The target is an EthD domain-containing protein from Botryosphaeriaceae.

Target sequence: MAITSTILYPNTPGKKFDLEYYLNTHMSLTEKVWGPLGLTSWRVVEFKAGADGGPPPYRLKTETVWESREKLDAAVANEQTSTIFGDVANFTDEAWIGMLGEEVGRSQKS

Starting binder sequence: DKRTASRLLIILARIVFELYQNGEITKDDYNELLEREQEFVSDSDDELSFAELFAKAMELIAEAVEEFKERRAREAQ

Modelled complex:
Amino acid sequence: MAITSTILYPNTPGKKFDLEYYLNTHMSLTEKVWGPLGLTSWRVVEFKAGADGGPPPYRLKTETVWESREKLDAAVANEQTSTIFGDVANFTDEAWIGMLGEEVGRSQKS
Amino acid sequence: DKRTASRLLIILARIVFELYQNGEITKDDYNELLEREQEFVSDSDDELSFAELFAKAMELIAEAVEEFKERRAREAQ
Repeated sequence: MAITSTILYPNTPGKKFDLEYYLNTHMSLTEKVWGPLGLTSWRVVEFKAGADGGPPPYRLKTETVWESREKLDAAVANEQTSTIFGDVANFTDEAWIGMLGEEVGRSQKS
Repeated sequence: DKRTASRLLIILARIVFELYQNGEITKDDYNELLEREQEFVSDSDDELSFAELFAKAMELIAEAVEEFKERRAREAQ
């Protein structure tokens, strides 16, 4: 059973977010530490506009996909995971929002 | 169990990040505290409830913050 986790980063005016560091350094660190521990894929989406055409309330989301809930839980509890959480201070001034989910549908090609 | 540990560590990481974000601890203190919390949760007895572990973790955080303040005060003299 595939488990997904979503992290949202806020888009508060005047707050810093270093996207290049995030993609090139933070996600590389995350892959190094969690890749062997059941992380199967990730993707990052940068939000360009809110539905009203104004600034989006969140600037970025990252989705991670895991082999199982047990693997995700063990990975978060792993000794090396503090390096991932510690790295957050290097790219953002704002606390993230995290959610755990399970995929319940997707389109299929015929 | 690993699920309780996982939930606790995510919550604690955010709390500690907010301390850093608010200027109450330095970036070095933030990283040190994350390691301390990881070790605390890793070493904790499986018989403790989530609420008991959270309360102990919050005591650890409060003690560490006072330690960091005392250390910085000594360095400034």

All structures and binding effects described here are computed rather than measured, and they may be mistaken.

## Design 1: Gln21→His

Checked in silico, Gln21→His in the binder's first helix looks like a downgrade. Like glutamine, histidine rests against target Asp93 and hydrogen-bonds to its backbone. Binder Ala13 loses contact with target Trp96, but nothing at the substituted position explains the decline. The starting binder remains the parent sequence.

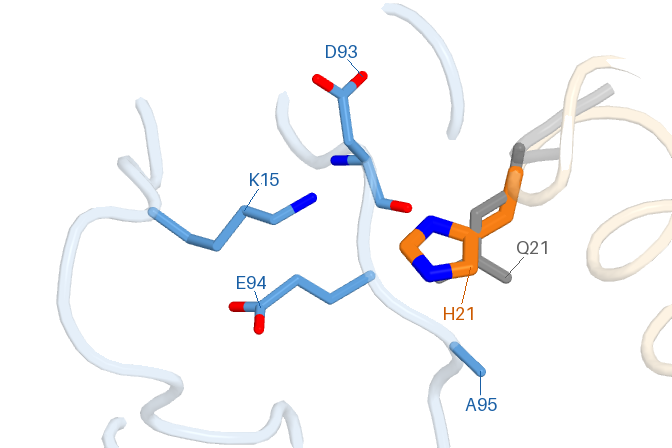
Gln21→His near target Asp93, Glu94 and Ala95, with the old side chain in gray, the new one in orange and target residues in blue. Here and below, any dashes link polar atoms that lie close in one sampled model; a bond that most other predictions lack is treated as absent in the text.

## Design 2: Asn31→Lys

In terms of predicted binding, Asn31→Lys in the second helix makes the binder superior to the parent sequence. Asparagine only grazes target Gly86, whereas lysine lies against it and hydrogen-bonds to target Asn90, taking over that role from binder Lys27. The longer reach probably helps, as may new hydrogen bonds from binder Tyr20 to target Asp93 and from binder Gln38 to the backbone of target Ser82. Lys31 is carried forward.

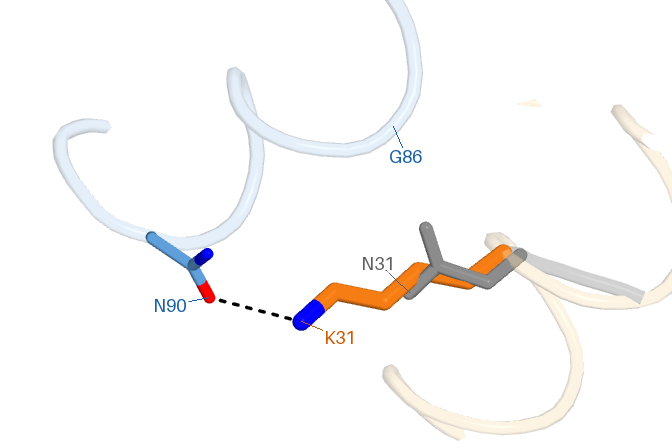
Asn31→Lys beside target Gly86 and Asn90.

## Design 3: Lys2→Arg + Ser6→Gly + Tyr30→Phe

When binding is modelled for Lys2→Arg + Ser6→Gly + Tyr30→Phe, the result is a large loss relative to the parent sequence. In the first helix, Arg2 loses contact with target Asp73, and Gly6 gives up a hydrogen bond to that residue. In the second, Phe30 cannot hydrogen-bond to the backbone of target Phe85. Glycine, which also tends to destabilize helices, is a plausible cause, but this design cannot separate the three effects. None of the substitutions is kept.

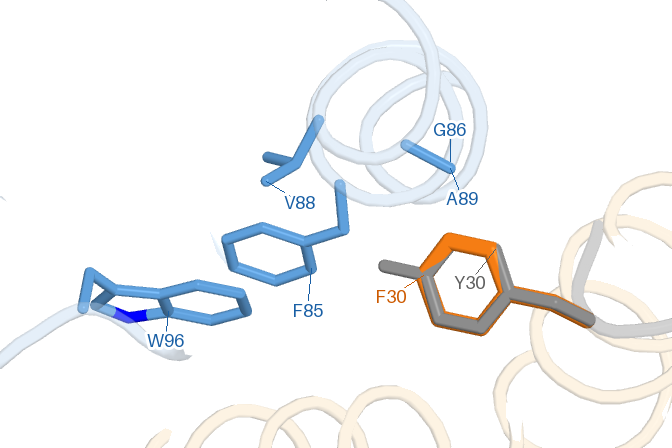
Tyr30→Phe among target Phe85, Gly86 and Ala89.

## Design 4: Ile10→Phe + Tyr20→Lys + Gln38→Ile

For Ile10→Phe + Tyr20→Lys + Gln38→Ile, predicted affinity falls steeply. In the first helix, Phe10 additionally reaches target Leu100, but Lys20 lacks tyrosine's hydrogen bond to target Asp93. In the second, Ile38 touches target Thr81 and Ser82 while forfeiting glutamine's hydrogen bonds to the target backbone. Binder Arg3 also loses its salt bridge to target Asp73, and binder Lys31 its bond to target Asn90. These polar losses may together outweigh the new contacts, and the parent sequence stands.

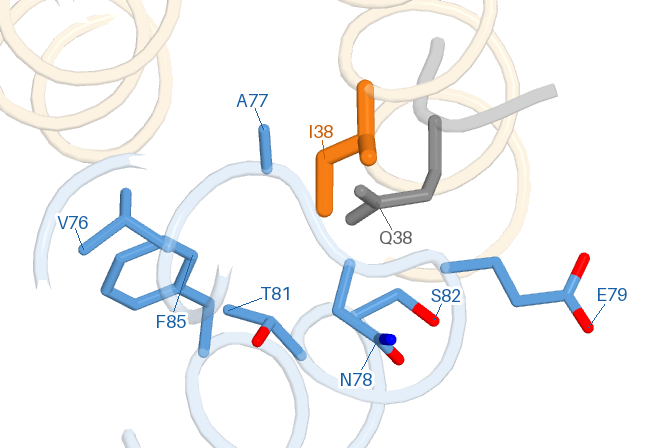
Gln38→Ile beside target Val76, Ala77, Asn78, Thr81 and Ser82.

## Design 5: Arg3→Tyr

Evaluated computationally, Arg3→Tyr near the start of the first helix appears to be a step down. Tyrosine still touches target Arg69 and Asp73 and removes a positive charge from beside Arg69, but it cannot form the salt bridge to Asp73. That attraction seems to be worth more than the repulsion costs, although binder Tyr20 also loses its hydrogen bond to target Asp93. Arg3 stays.

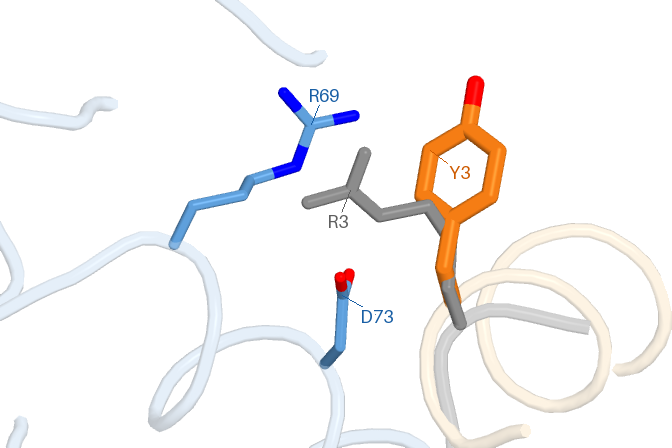
Arg3→Tyr beside target Arg69 and Asp73.

## Design 6: Gln21→Arg

Gln21→Arg is expected to leave binding on par with the parent sequence. Arginine lies along target Asp93 and Glu94, but the hydrogen bonds to Asp93 from binder positions 20 and 21 disappear. A positive charge near this acidic loop may offset those losses. The substitution is not adopted.

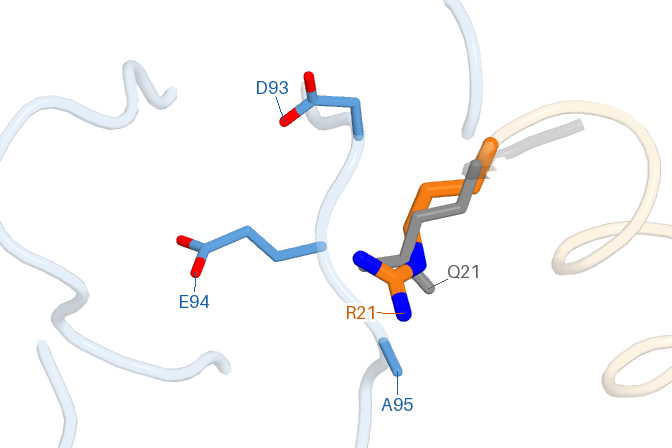
Gln21→Arg near target Asp93, Glu94 and Ala95.

## Design 7: Tyr30→Phe

Binding is computed for Tyr30→Phe alone, and the result is parity with the parent sequence. The ring still covers target Phe85, Gly86 and Ala89, so the hydroxyl's bond to the Phe85 backbone appears dispensable. The large loss in design 3 therefore more likely arises from the other substitutions or from the combination. Tyr30 is retained.

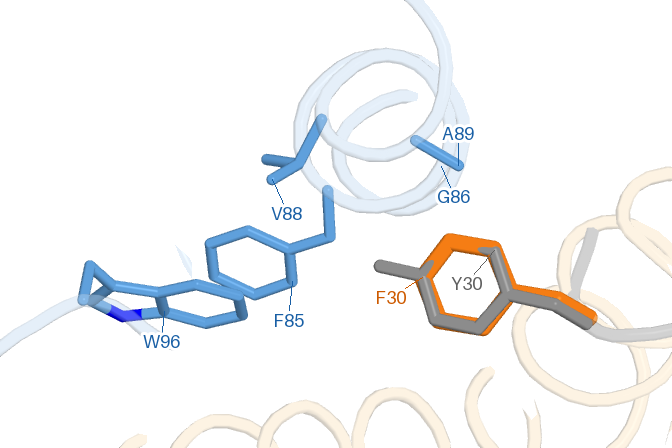
Tyr30→Phe with target Phe85, Gly86, Val88, Ala89 and Trp96.

## Design 8: Lys2→Glu

For Lys2→Glu, modelled affinity stays level. Glutamate keeps the contact with target Ala74 but loses the one with Asp73, while binder Arg3 gains a salt bridge to target Glu70. Tolerance of a charge reversal suggests that position 2 contributes little. The parent sequence is unchanged.

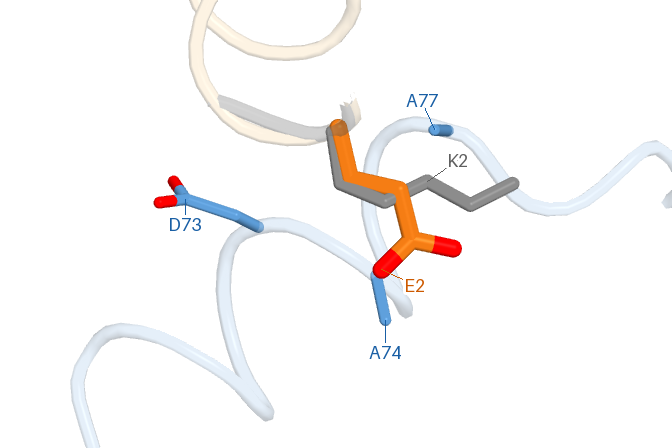
Lys2→Glu near target Asp73, Ala74 and Ala77.

## Design 9: Leu34→Tyr

In silico, Leu34→Tyr in the second helix looks like a downgrade. Tyrosine preserves leucine's contact with target Phe85 and adds one with Ser82. In the first helix, however, binder Leu9 and Arg14 no longer rest against target Ala77 and Trp96, respectively, and binder Gln21 loses its bond to the backbone of target Asp93. The bulkier ring may disturb the seating of that helix. Leu34 stays.

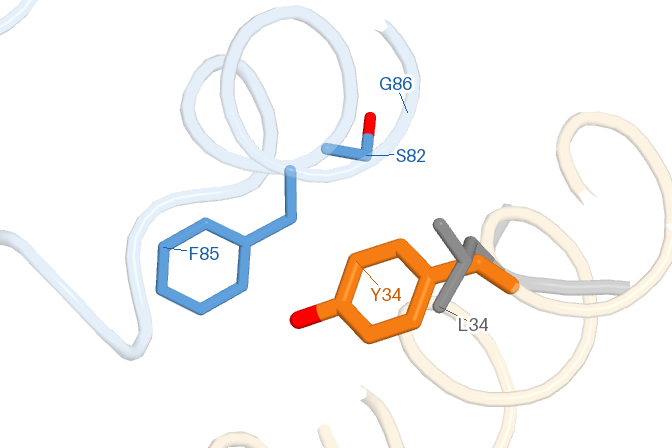
Leu34→Tyr beside target Ser82, Phe85 and Gly86.

## Design 10: Arg3→Tyr + Ile10→Gln + Leu34→Phe

In predicted binding, Arg3→Tyr + Ile10→Gln + Leu34→Phe is inferior to the parent sequence. Tyr3 gives up the salt bridge to target Asp73, and polar Gln10 scarcely reaches target Val76, isoleucine's hydrophobic partner. Phe34 touches target Ser82 and Phe85, and binder Leu9 again parts from target Ala77. The pattern echoes designs 5 and 9, although no single substitution can be blamed. All three are discarded.

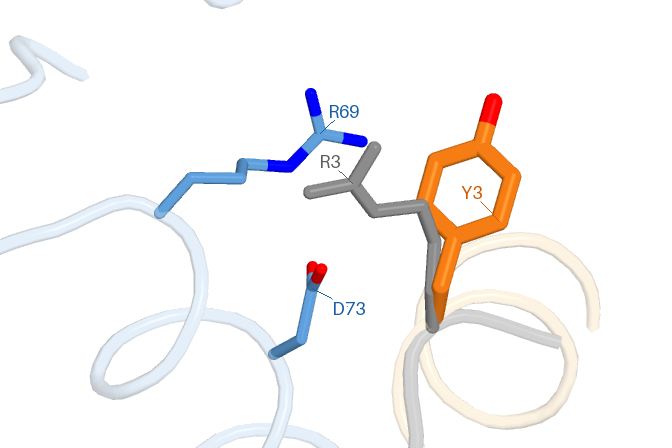
Arg3→Tyr with target Arg69 and Asp73.

## Design 11: Phe17→Asp

Modelling the binding of Phe17→Asp gives a large loss relative to the parent sequence. From the first helix, phenylalanine contacts target Val88, Ala89 and the loop from Thr92 to Trp96, of which aspartate retains only Ala95. The substitution probably both vacates a central packing site and brings a negative charge close to target Asp93 and Glu94. Phe17 is retained.

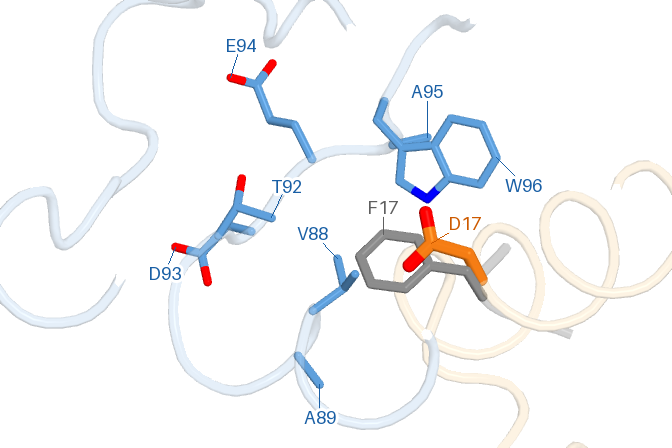
Phe17→Asp among target Val88, Ala89 and residues Thr92 to Trp96.

## Design 12: Gln38→Phe

For Gln38→Phe, predicted affinity rises. Glutamine's hydrogen bonds to the backbone of target Val76, Ala77, Asn78 and Ser82 give way to a ring that settles against target Glu79, Thr81, Ser82 and Phe85. Binder Ser42 gains a hydrogen bond to Glu79, although binder Asp43 now lies near that same negative charge. Aromatic packing that extends to Phe85, which isoleucine does not reach in design 4, plausibly more than repays the lost bonds. Phe38 joins Lys31 in the parent sequence.

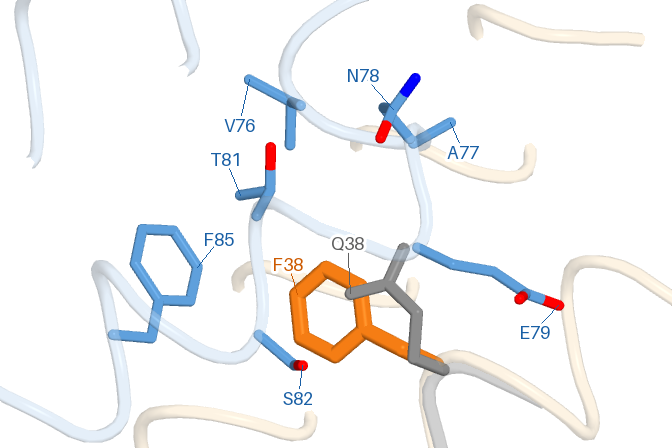
Gln38→Phe beside target Glu79, Thr81, Ser82 and Phe85.

## Design 13: Lys2→Asn

Checked by computation, Lys2→Asn appears to make little difference. Asparagine touches target Asp73 and Ala74 just as lysine does, again suggesting that a positive charge is unnecessary here. The parent sequence stands.

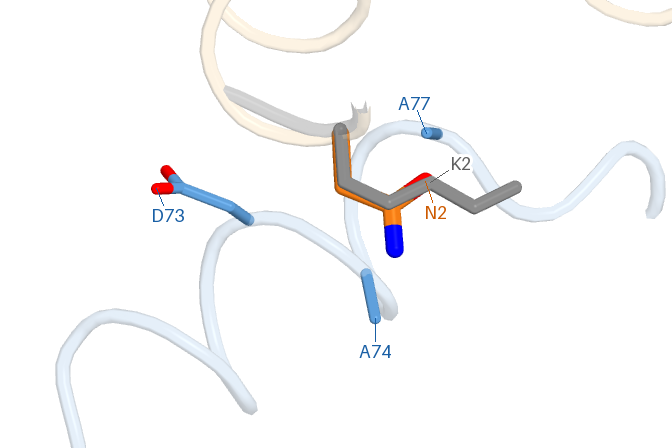
Lys2→Asn near target Asp73, Ala74 and Ala77.

## Design 14: Asp29→Glu + Tyr30→Phe + Glu35→Asp

Asp29→Glu + Tyr30→Phe + Glu35→Asp, all in the second helix, is predicted to bind on par with the parent sequence. Position 29 has no persistent target contact in either form. Phe30 loses both its hydrogen bond and its packing with target Phe85, while Asp35 forms a hydrogen bond to target Ser82, which glutamate only brushes. These effects may cancel or may each be small, and the substitutions are not kept.

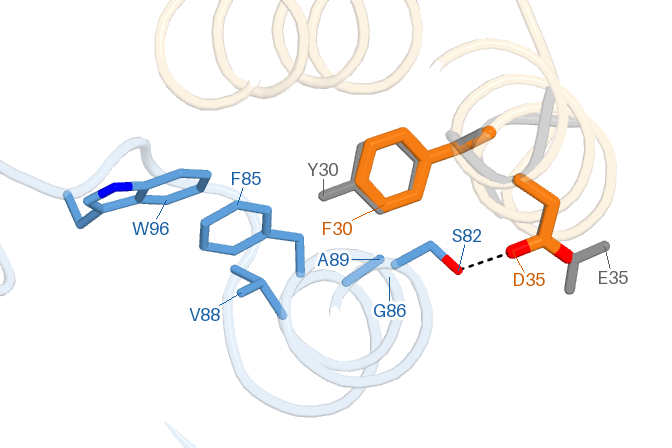
Tyr30→Phe + Glu35→Asp near target Ser82, Phe85, Gly86 and Ala89.

## Design 15: Leu34→Val

When binding is computed for Leu34→Val, the result is parity with the parent sequence. Valine keeps the contact with target Phe85 and also meets Ser82 and Gly86, while binder Ser42 loses its hydrogen bond to target Glu79 and binder Asp43 no longer sits close to that charge. Position 34 seems to accept a smaller aliphatic side chain more readily than a ring, although the rings were tried on an earlier parent sequence. Leu34 remains.

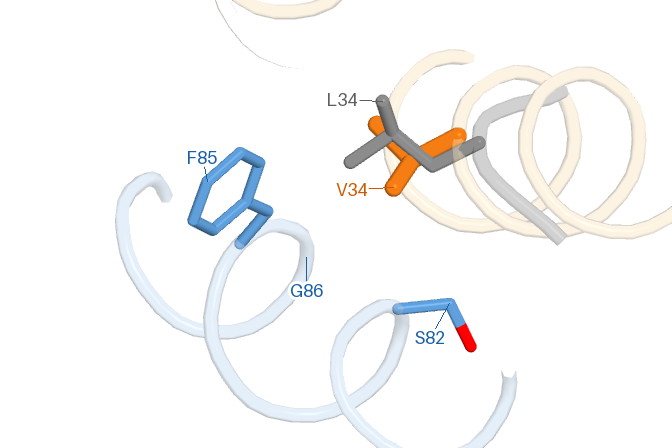
Leu34→Val beside target Ser82, Phe85 and Gly86.

## Design 16: Tyr30→Phe

For Tyr30→Phe, now alongside binder Phe38, expected affinity stays level. The hydrogen bond to the backbone of target Phe85 is lost, but packing against Phe85, Gly86 and Ala89 persists, supporting the inference that the hydroxyl adds little. The parent sequence keeps Tyr30.

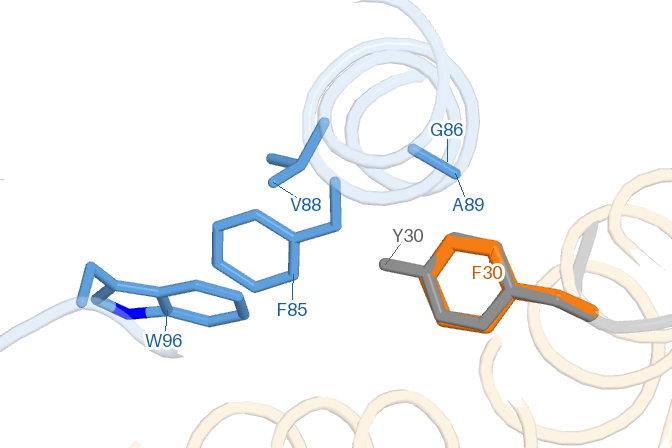
Tyr30→Phe near target Phe85, Gly86 and Ala89.

## Design 17: Lys2→Asn + Ala13→His + Gln21→Arg

Assessed in silico, Lys2→Asn + Ala13→His + Gln21→Arg, all in the first helix, looks like an upgrade. His13 retains alanine's contacts with target Phe85 and Trp96 and adds a hydrogen bond to the Phe85 backbone. Asn2 keeps lysine's contacts, and Arg21 here both touches target Asp93 and bonds to its backbone. Because Lys2→Asn and Gln21→Arg are each neutral in earlier designs, His13 is a likely contributor, but it is never tested alone and the gain may depend on the combination. All three are carried forward.

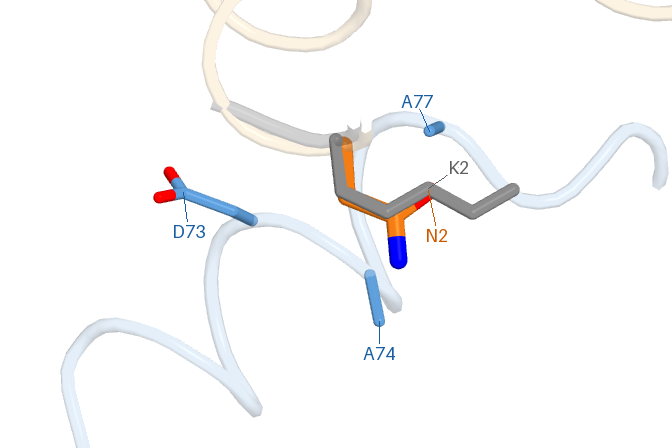
Lys2→Asn with target Asp73, Ala74 and Ala77.

## What the predictions favor

Design 17 is the best overall. It carries Lys2→Asn + Ala13→His + Gln21→Arg + Asn31→Lys + Gln38→Phe and is predicted to be far better than the starting binder, with a confidently modelled interface.

Final binder sequence: DNRTASRLLIILHRIVFELYRNGEITKDDYKELLEREFEFVSDSDDELSFAELFAKAMELIAEAVEEFKERRAREAQ

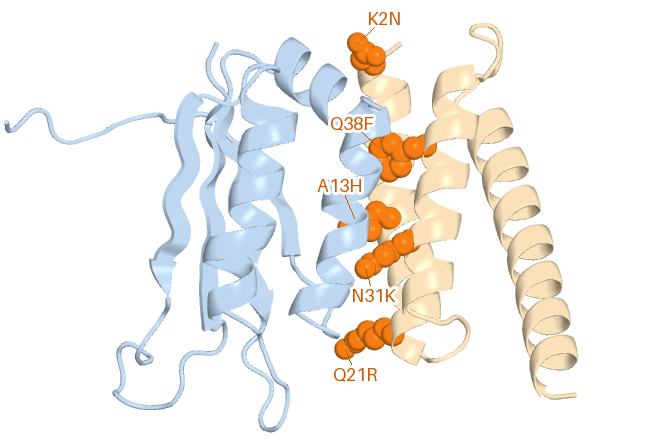
The final complex, with the target in pale blue, the binder in pale orange and side chains that differ from the start as orange spheres.

The predictions favor a binder whose two contacting helices cover the target helix around Phe85 and the loop leading to Trp96. The clearest preferences are for phenylalanine at binder positions 17 and 38, and for a long hydrogen-bond donor, lysine, at position 31 to reach target Asn90. Histidine at position 13 is favored in the company of Asn2 and Arg21. Near target Asp73, binder Arg3 is preferred, apparently for its salt bridge. Binder Ser6, Ile10 and Tyr20 also seem worth preserving, although that evidence comes only from combined substitutions.

Other binder positions allow more freedom: position 2 accepts lysine, glutamate or asparagine, position 21 glutamine or arginine, position 30 tyrosine or phenylalanine, and position 34 leucine or valine. The predictions argue most strongly against aspartate at position 17, and also against tyrosine at 3 or 34 and histidine at 21. With less certainty, they disfavor glycine at 6 and giving up glutamine's hydrogen bonds at 38 without aromatic packing in return.